Shaping a nanobody against a Rhodobacterales nuclease homologue

The target was a nuclease homologue from Rhodobacterales, possibly a single domain of a larger protein, with this sequence: MLKSFSFWACLAASCAISSASFSAPVRPQDVYVIDGDTIDVEGQRYRLVGFDTPETWKPKCNFELQLGKQATARLRTLVTSGQILEINILPGKDKYGRGLAKLLVGGADVGDILRDEGLARSYTGGKRQEWC

The binder was a nanobody, numbered here sequentially along its chain, and it started as: QVQLQESGGGLVQAGGSLRLSCAASGSISSLEYTGWYRQAPGKEREFVAAITRGGYLVYADSVKGRFTISRDNAKNTVYLQMNSLKPEDTAVYYCAVREAGYNGKSYWGQGTQVTVSS

Structure prediction before any mutation:
């Protein structure tokens, strides 16, 4: 008499483990850097989550503009560095209709790299800290 | 709290060079930004150059290729090497720093005069 078939409830919980998104390799030529926290991949625009870089579009001061140019140039360098490039596309969109993603270079989140270098700040939404 | 003392200003002929120094009363290696601003008479203070905590160098377009910012963390000193000086570089130069963190404060030196004669 097989009375132990209730183990299938545990398999339903393991379906919750499967992610809707995965980190996947991407070729450097398929990544276009818009600014230090925004990229296009194959015609889709993504906001890189977890950090904020200075604006190069309508900056509030010259320091913000110049630091933002450095952040943009640095991200371009990371993308073309020859290290393994991976994208993790996240569910949802931001208020501007951009996709959300993390970008990894050599296994490191570019947001962590840019923050450590002083080119970005932590950001989880809401009002941006001013750069000026 | 960080106290800043600029030095190295003066009078120089166009095409000449000056090196500004800014001595800080505390460690500069952990500051979010360390840099230089300038203010000419009758004009707003403008950004010149800065170093980020990670060592990235940023410059205003008007000084790129002529000015070089550097720092010596062991001496808590920031330098601005100014080459190929022009009369329009005439201003009071201020050392400025910003503490890291959300509520980081900014500190300014008293300034040093740079005058470039034609």
């Amino acid at each position: 008499m097989l009375k132990s078939f209730s183990f299938w409830a545990c398999l339903a919980a393991s379906c919750a483990i499967s992610s809707a998104s995965f980190s996947a390799p991407v070729r450097p030529q398929d990544v276009y850097v818009i600014d230090g926290d925004t990229i296009d991949v194959e015609g889709q625009r993504y906001r890189l989550v977890g950090f904020d870089t200075p604006e190069t579009w309508k900056p509030k001061c010259n320091f913000e503009l110049q630091l933002g140019k450095q952040a943009t140039a640095r991200l371009r360098t990371l993308v073309t560095s020859g290290q393994i490039l991976e994208i993790n596309i996240l569910p949802g969109k931001d208020k501007y209709g951009r996709g959300l993603a993390k970008l990894l270079v050599g296994g490191a989140d570019v947001g962590d790299i840019l923050r450590d270098e002083g080119l970005a700040r932590s950001y989880t939404g809401g009002k941006r800290q001013e750069w000026c | 709290q960080v106290q800043l003392q600029e030095s190295g200003g003066g009078l120089v002929q166009a095409g000449g060079s000056l090196r500004l120094s800014c001595a800080a009363s505390g460690s500069i290696s952990s500051l979010e930004y360390t840099g230089w601003y300038r203010q000419a008479p009758g004009k707003e203070r403008e950004f010149v150059a800065a170093i980020t905590r990670g060592g990235y160098l940023v410059y205003a377009d008007s000084v790129k290729g002529r000015f070089t910012i550097s720092r010596d963390n062991a001496k808590n000193t920031v330098y601005l090497q100014m080459n190929s000086l022009k009369p329009e570089d005439t201003a009071v130069y201020y050392c400025a720093v910003r503490e890291a963190g959300y509520n980081g404060k900014s500190y300014w030196g008293q300034g040093t005069q740079v005058t470039v004669s034609s």

The site on the target combined a helical stretch bearing Phe63, Gln66, Leu67, Gln70 and Arg74, a helix end and loop running from Asp116 past Arg121, and Gln129 farther along. Every structure and every change in binding was computed, and none was confirmed by measurement. Each round was compared with the best design so far, which I'll call the reference.

We began in CDR1 with E32I, for which the model expected greatly diminished binding. The binder's Glu32 had formed a salt bridge with the target's Arg121, and with isoleucine no reliable complex emerged. Presumably a hydrocarbon side chain could not replace that charge pairing.

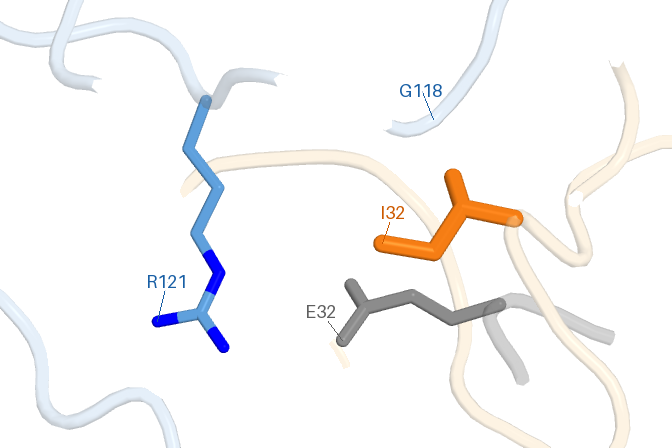
E32I beside target Gly118 and Arg121, with the old side chain gray, the new one orange and target residues blue. These views use one predicted model apiece and draw its polar contacts as dashes; a bond that most other predictions lack is treated as absent in the text.

Next came R98L in CDR3, and the predicted verdict was strongly detrimental. The binder's Arg98 sat close to the target's Arg121, so leucine might have relieved a repulsion. Instead the model could no longer place the binder with confidence, which the contacts did not explain.

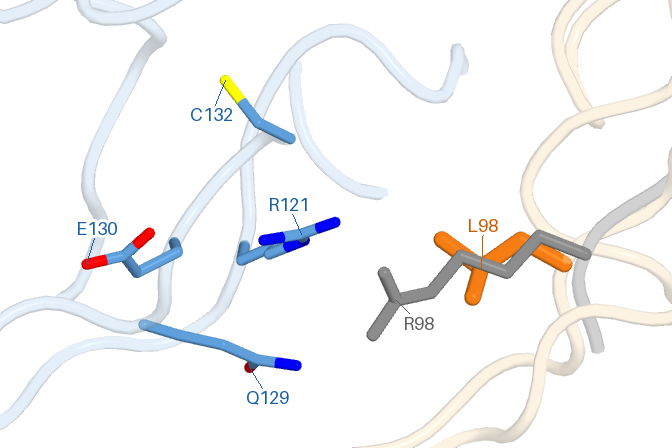
R98L with target Arg121, Gln129, Glu130 and Cys132.

The computed effect of Y33F was neutral. In CDR1, the binder's Tyr33 had rested against target Phe63 and hydrogen-bonded to Arg121. Phenylalanine lost that bond but kept the packing, and the binder's Ala50 also settled against Phe63. The hydroxyl seemed dispensable.

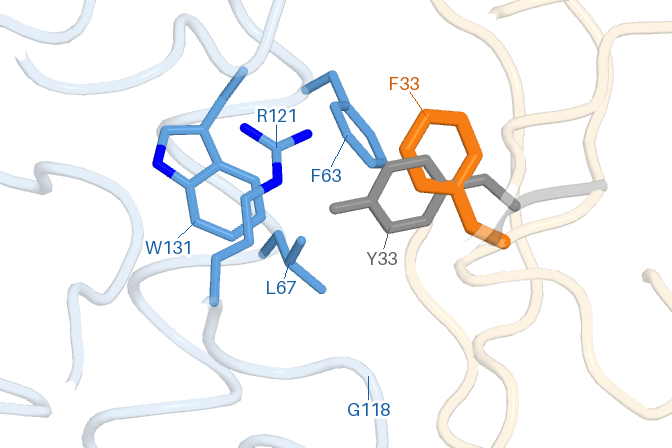
Y33F among target Phe63, Leu67, Gly118, Arg121 and Trp131.

Y33L yielded a binder predicted to be about equivalent to the reference. Leucine also gave up the hydrogen bond and stayed against target Phe63, so this contact apparently did not require an aromatic ring. The starting design remained the reference.

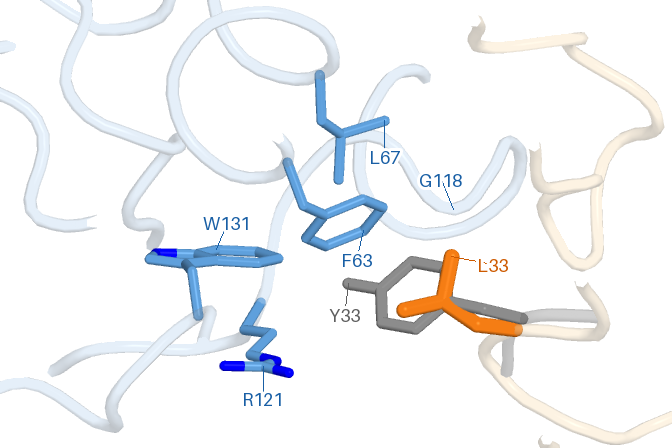
Y33L among target Phe63, Leu67, Gly118, Arg121 and Trp131.

According to the structural model, Y102R increased binding. In CDR3, the binder's Tyr102 had lain against target Gln129 and hydrogen-bonded to it through the backbone, whereas arginine only grazed it. The contacts offered no reason for the gain, but Arg102 was carried into the new reference.

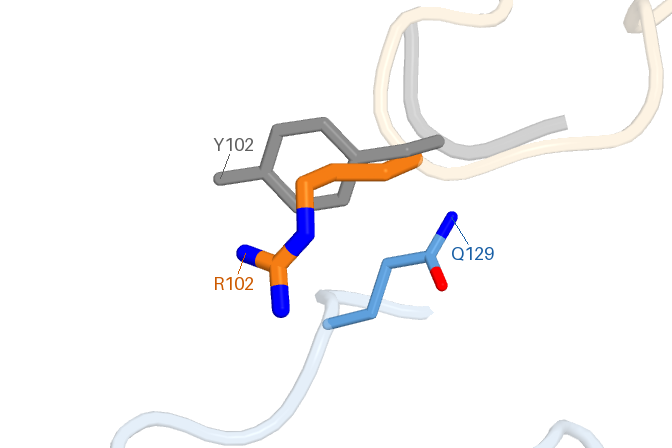
Y102R next to target Gln129.

With A50R, the binder was expected to bind worse. Ala50, in CDR2, had only brushed target Phe63. Arginine appeared in a different binding pose, hydrogen-bonded to the backbone of target Gln29 and leaning on target Tyr32. The original arrangement may have had no room for so long a charged side chain, and alanine stayed.

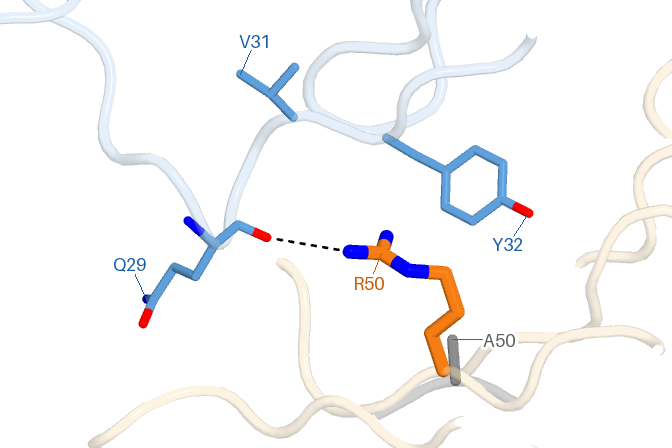
A50R with target Gln29, Val31 and Tyr32, the old binder laid onto the new pose.

Given G54L/R98S, the model expected much weaker binding, and it found no convincing complex. The binder's Gly54, in CDR2, had made a backbone-to-backbone hydrogen bond with target Glu117, while Arg98 had neighboured Arg121. Glycine permits close approaches and backbone shapes that leucine resists, but replacing Arg98 had already proved costly, so either substitution could have been responsible.

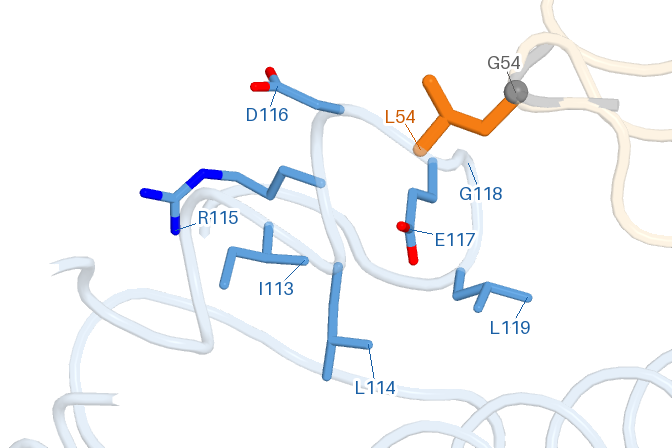
G54L along target Ile113 to Leu119, including Glu117, with the variant laid onto the earlier design's pose.

For V58I/N103D, the predicted verdict was strongly beneficial. In the reference, Val58 of CDR2 touched target Gln66 and Leu67. Isoleucine, one carbon larger, reached Phe63 and Gln70 as well. In CDR3, Asn103 had made no lasting contact, and aspartate just skimmed target Gln129. The binder's Arg98 now packed against Arg121, while its Leu57 lost a backbone hydrogen bond to Gln70. Fuller coverage of the helix was a plausible explanation, but neither substitution was tested alone. Both entered the reference.

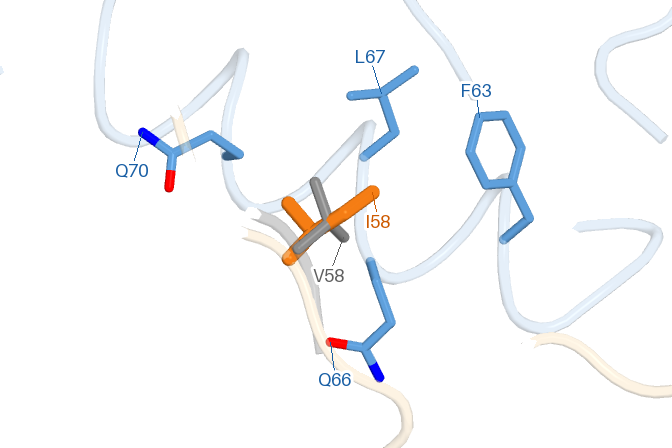
V58I against target Phe63, Gln66, Leu67 and Gln70.

The computed effect of E32W was sharply negative. By now the binder's Glu32 both packed against target Arg121 and formed the salt bridge, and tryptophan left the binder without a dependable placement. An indole can stack on arginine, yet it fared like isoleucine, suggesting that the negative charge mattered.

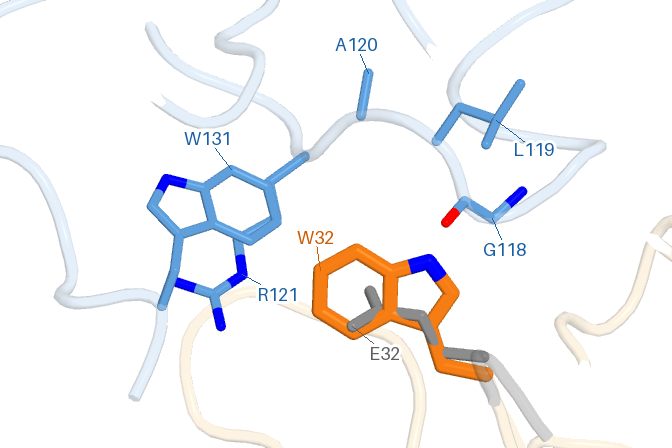
E32W near target Gly118, Leu119, Ala120, Arg121 and Trp131.

R98Y yielded a far looser binder in the prediction, again with no trustworthy complex. The binder's arginine had been lying against target Arg121. Two guanidinium groups can stack despite their shared charge, and perhaps neither tyrosine nor leucine could reproduce that arrangement.

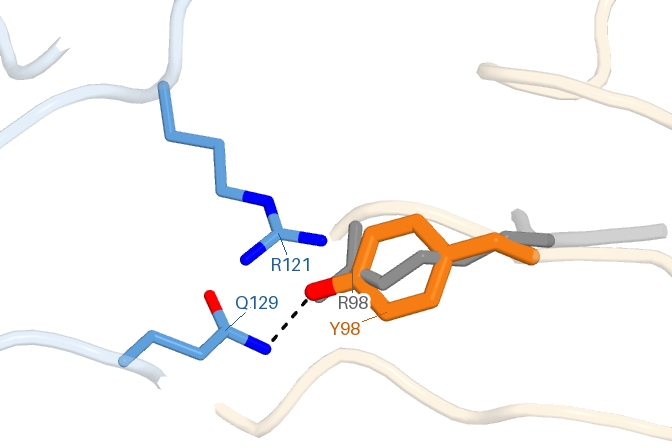
R98Y with target Arg121 and Gln129.

According to the model, R98G decreased binding, though less severely. Glycine made no persistent contact with the target, and the binder's Glu32 stopped packing against Arg121. A new hydrogen bond from binder Arg53 to the backbone of target Arg115 did not make up the difference. Arg98 may have helped organize the contacts around Arg121, and it was kept.

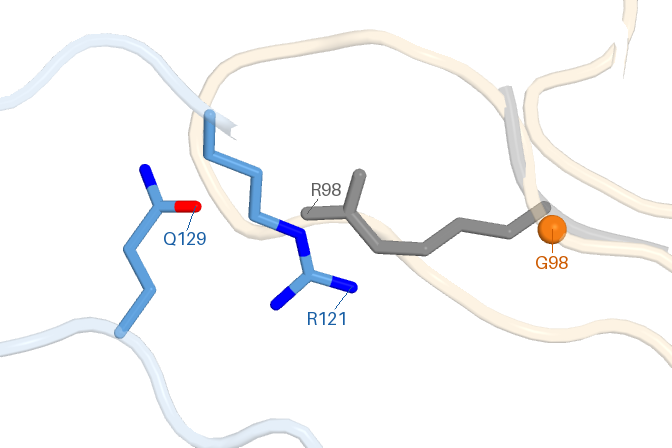
R98G with target Arg121 and Gln129.

With Y33H, the binder was expected to bind better. Histidine lay against target Phe63 just as tyrosine did in the reference, and the neighbouring Glu32 gained packing against target Gly118. Phenylalanine and leucine had been neutral in an earlier background, so smaller size alone was an unlikely explanation. A compact, polar ring may have suited this spot between Phe63 and the charged residues. His33 joined the reference.

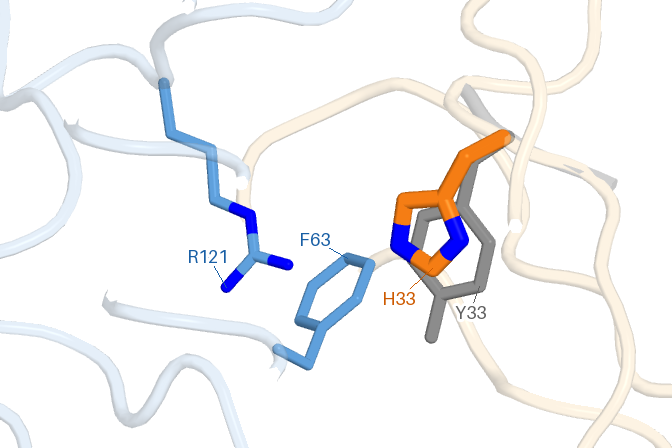
Y33H with target Phe63 and Arg121.

Given E32S/R102Y, the model expected greatly diminished binding. Ser32 lost the salt bridge and packing with target Arg121 and scarcely reached Gly118. Tyr102 kept the backbone hydrogen bond that Arg102 by then made to target Gln129, and added packing there. The binder's His33 also gained contact with Leu67 and a hydrogen bond to the Gly118 backbone. Those additions did not compensate. Losing the salt bridge probably hurt, but this pair also undid an earlier improvement, so the cost could not be apportioned.

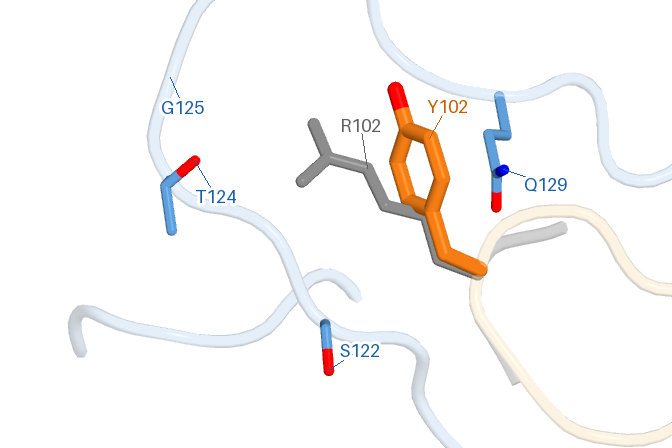
R102Y near target Ser122, Thr124, Gly125 and Gln129.

For G54V/L57W, both in CDR2, the predicted verdict was strongly detrimental, with no credible binding arrangement. Gly54 had held its backbone bond to target Glu117, and Leu57 had been only lightly in touch with Gln70. Both variants that put a side chain at position 54 had now fared badly, consistent with a need for glycine, although each carried a second substitution.

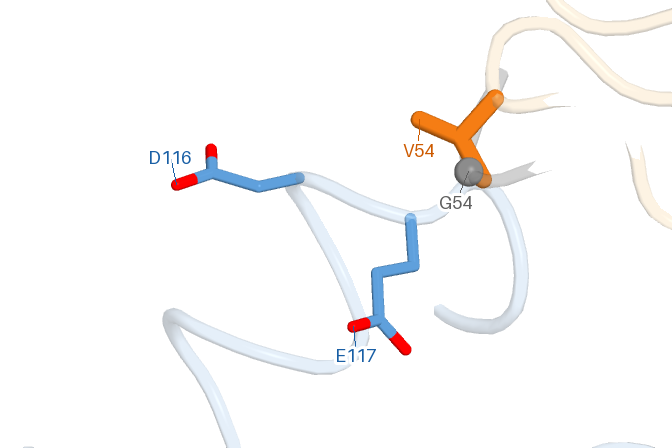
G54V beside target Asp116 and Glu117.

The computed effect of R102K was neutral. Lysine preserved the binder's backbone hydrogen bond to target Gln129. Since tyrosine could make that bond too, the preference here might have been for a flexible, positive side chain, though no charged partner was evident. The reference kept arginine.

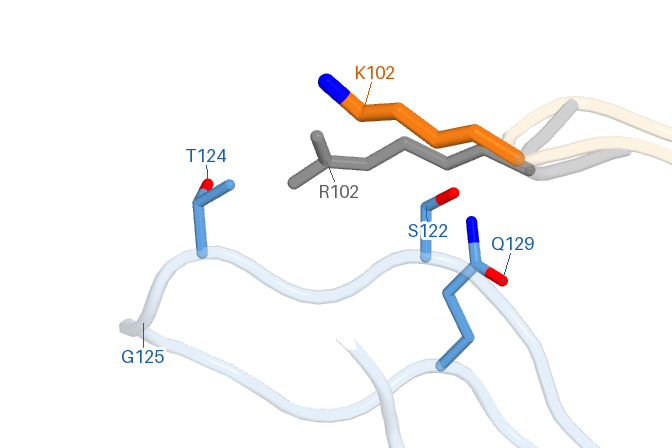
R102K near target Ser122, Thr124, Gly125 and Gln129.

T52V yielded a binder predicted to be looser. Thr52, in CDR2, had hydrogen-bonded to the backbone of target Glu117 and rested on Gly118. Valine, similar in shape but lacking the hydroxyl, kept the Gly118 contact and added Leu67, but lost the bond. The binder's Arg53 and Tyr56 gained hydrogen bonds to the Asp116 backbone and to Glu117, respectively, while Tyr56 lost packing on Arg74 and Ile58 on Gln70. The hydroxyl probably helped hold the loop in register, and threonine stayed.

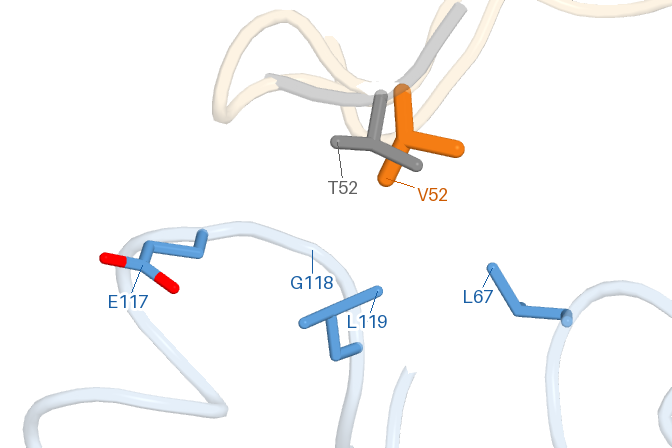
T52V among target Leu67, Glu117, Gly118 and Leu119.

The best design overall therefore carried Y33H/V58I/Y102R/N103D. It had a confidently modelled interface and was predicted to bind far better than the start. Its sequence was: QVQLQESGGGLVQAGGSLRLSCAASGSISSLEHTGWYRQAPGKEREFVAAITRGGYLIYADSVKGRFTISRDNAKNTVYLQMNSLKPEDTAVYYCAVREAGRDGKSYWGQGTQVTVSS

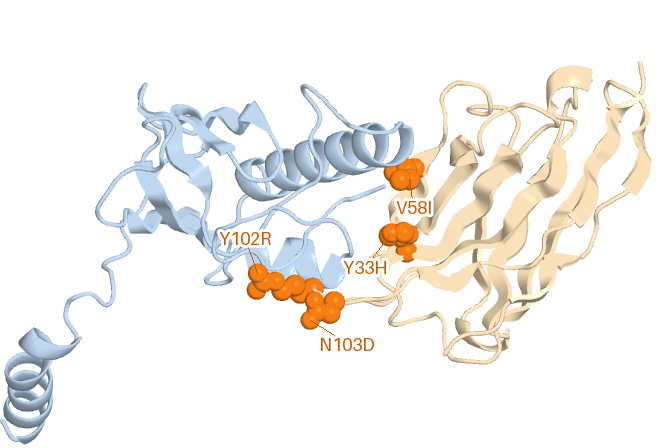
The whole final complex, with the target pale blue, the binder pale orange and the side chains that differ from the start as orange spheres.

So what did this target want? Around its Arg121, the predictions favored a glutamate at binder position 32 for the salt bridge and an arginine at 98, despite the like charge. Against its helix they favored hydrophobic cover, with Phe47 and Ile58 meeting Phe63, and Tyr56 lying on Arg74 and Leu119. Position 33 tolerated several side chains, with histidine preferred. Along Asp116 to Gly118, the preferred design used the hydroxyl of Thr52, the backbone of Gly54 and a salt bridge from Arg53. Near Gln129, arginine or lysine suited position 102, and Asp103 was favored only as tested, together with Ile58.

The predictions argued against removing the charge at 32, replacing Arg98, dropping the hydroxyl at 52, putting arginine at 50 and, less certainly, adding a side chain at 54. They also warned against judging by contacts alone, since a close like charge was worth keeping and extra packing did not guarantee a better design.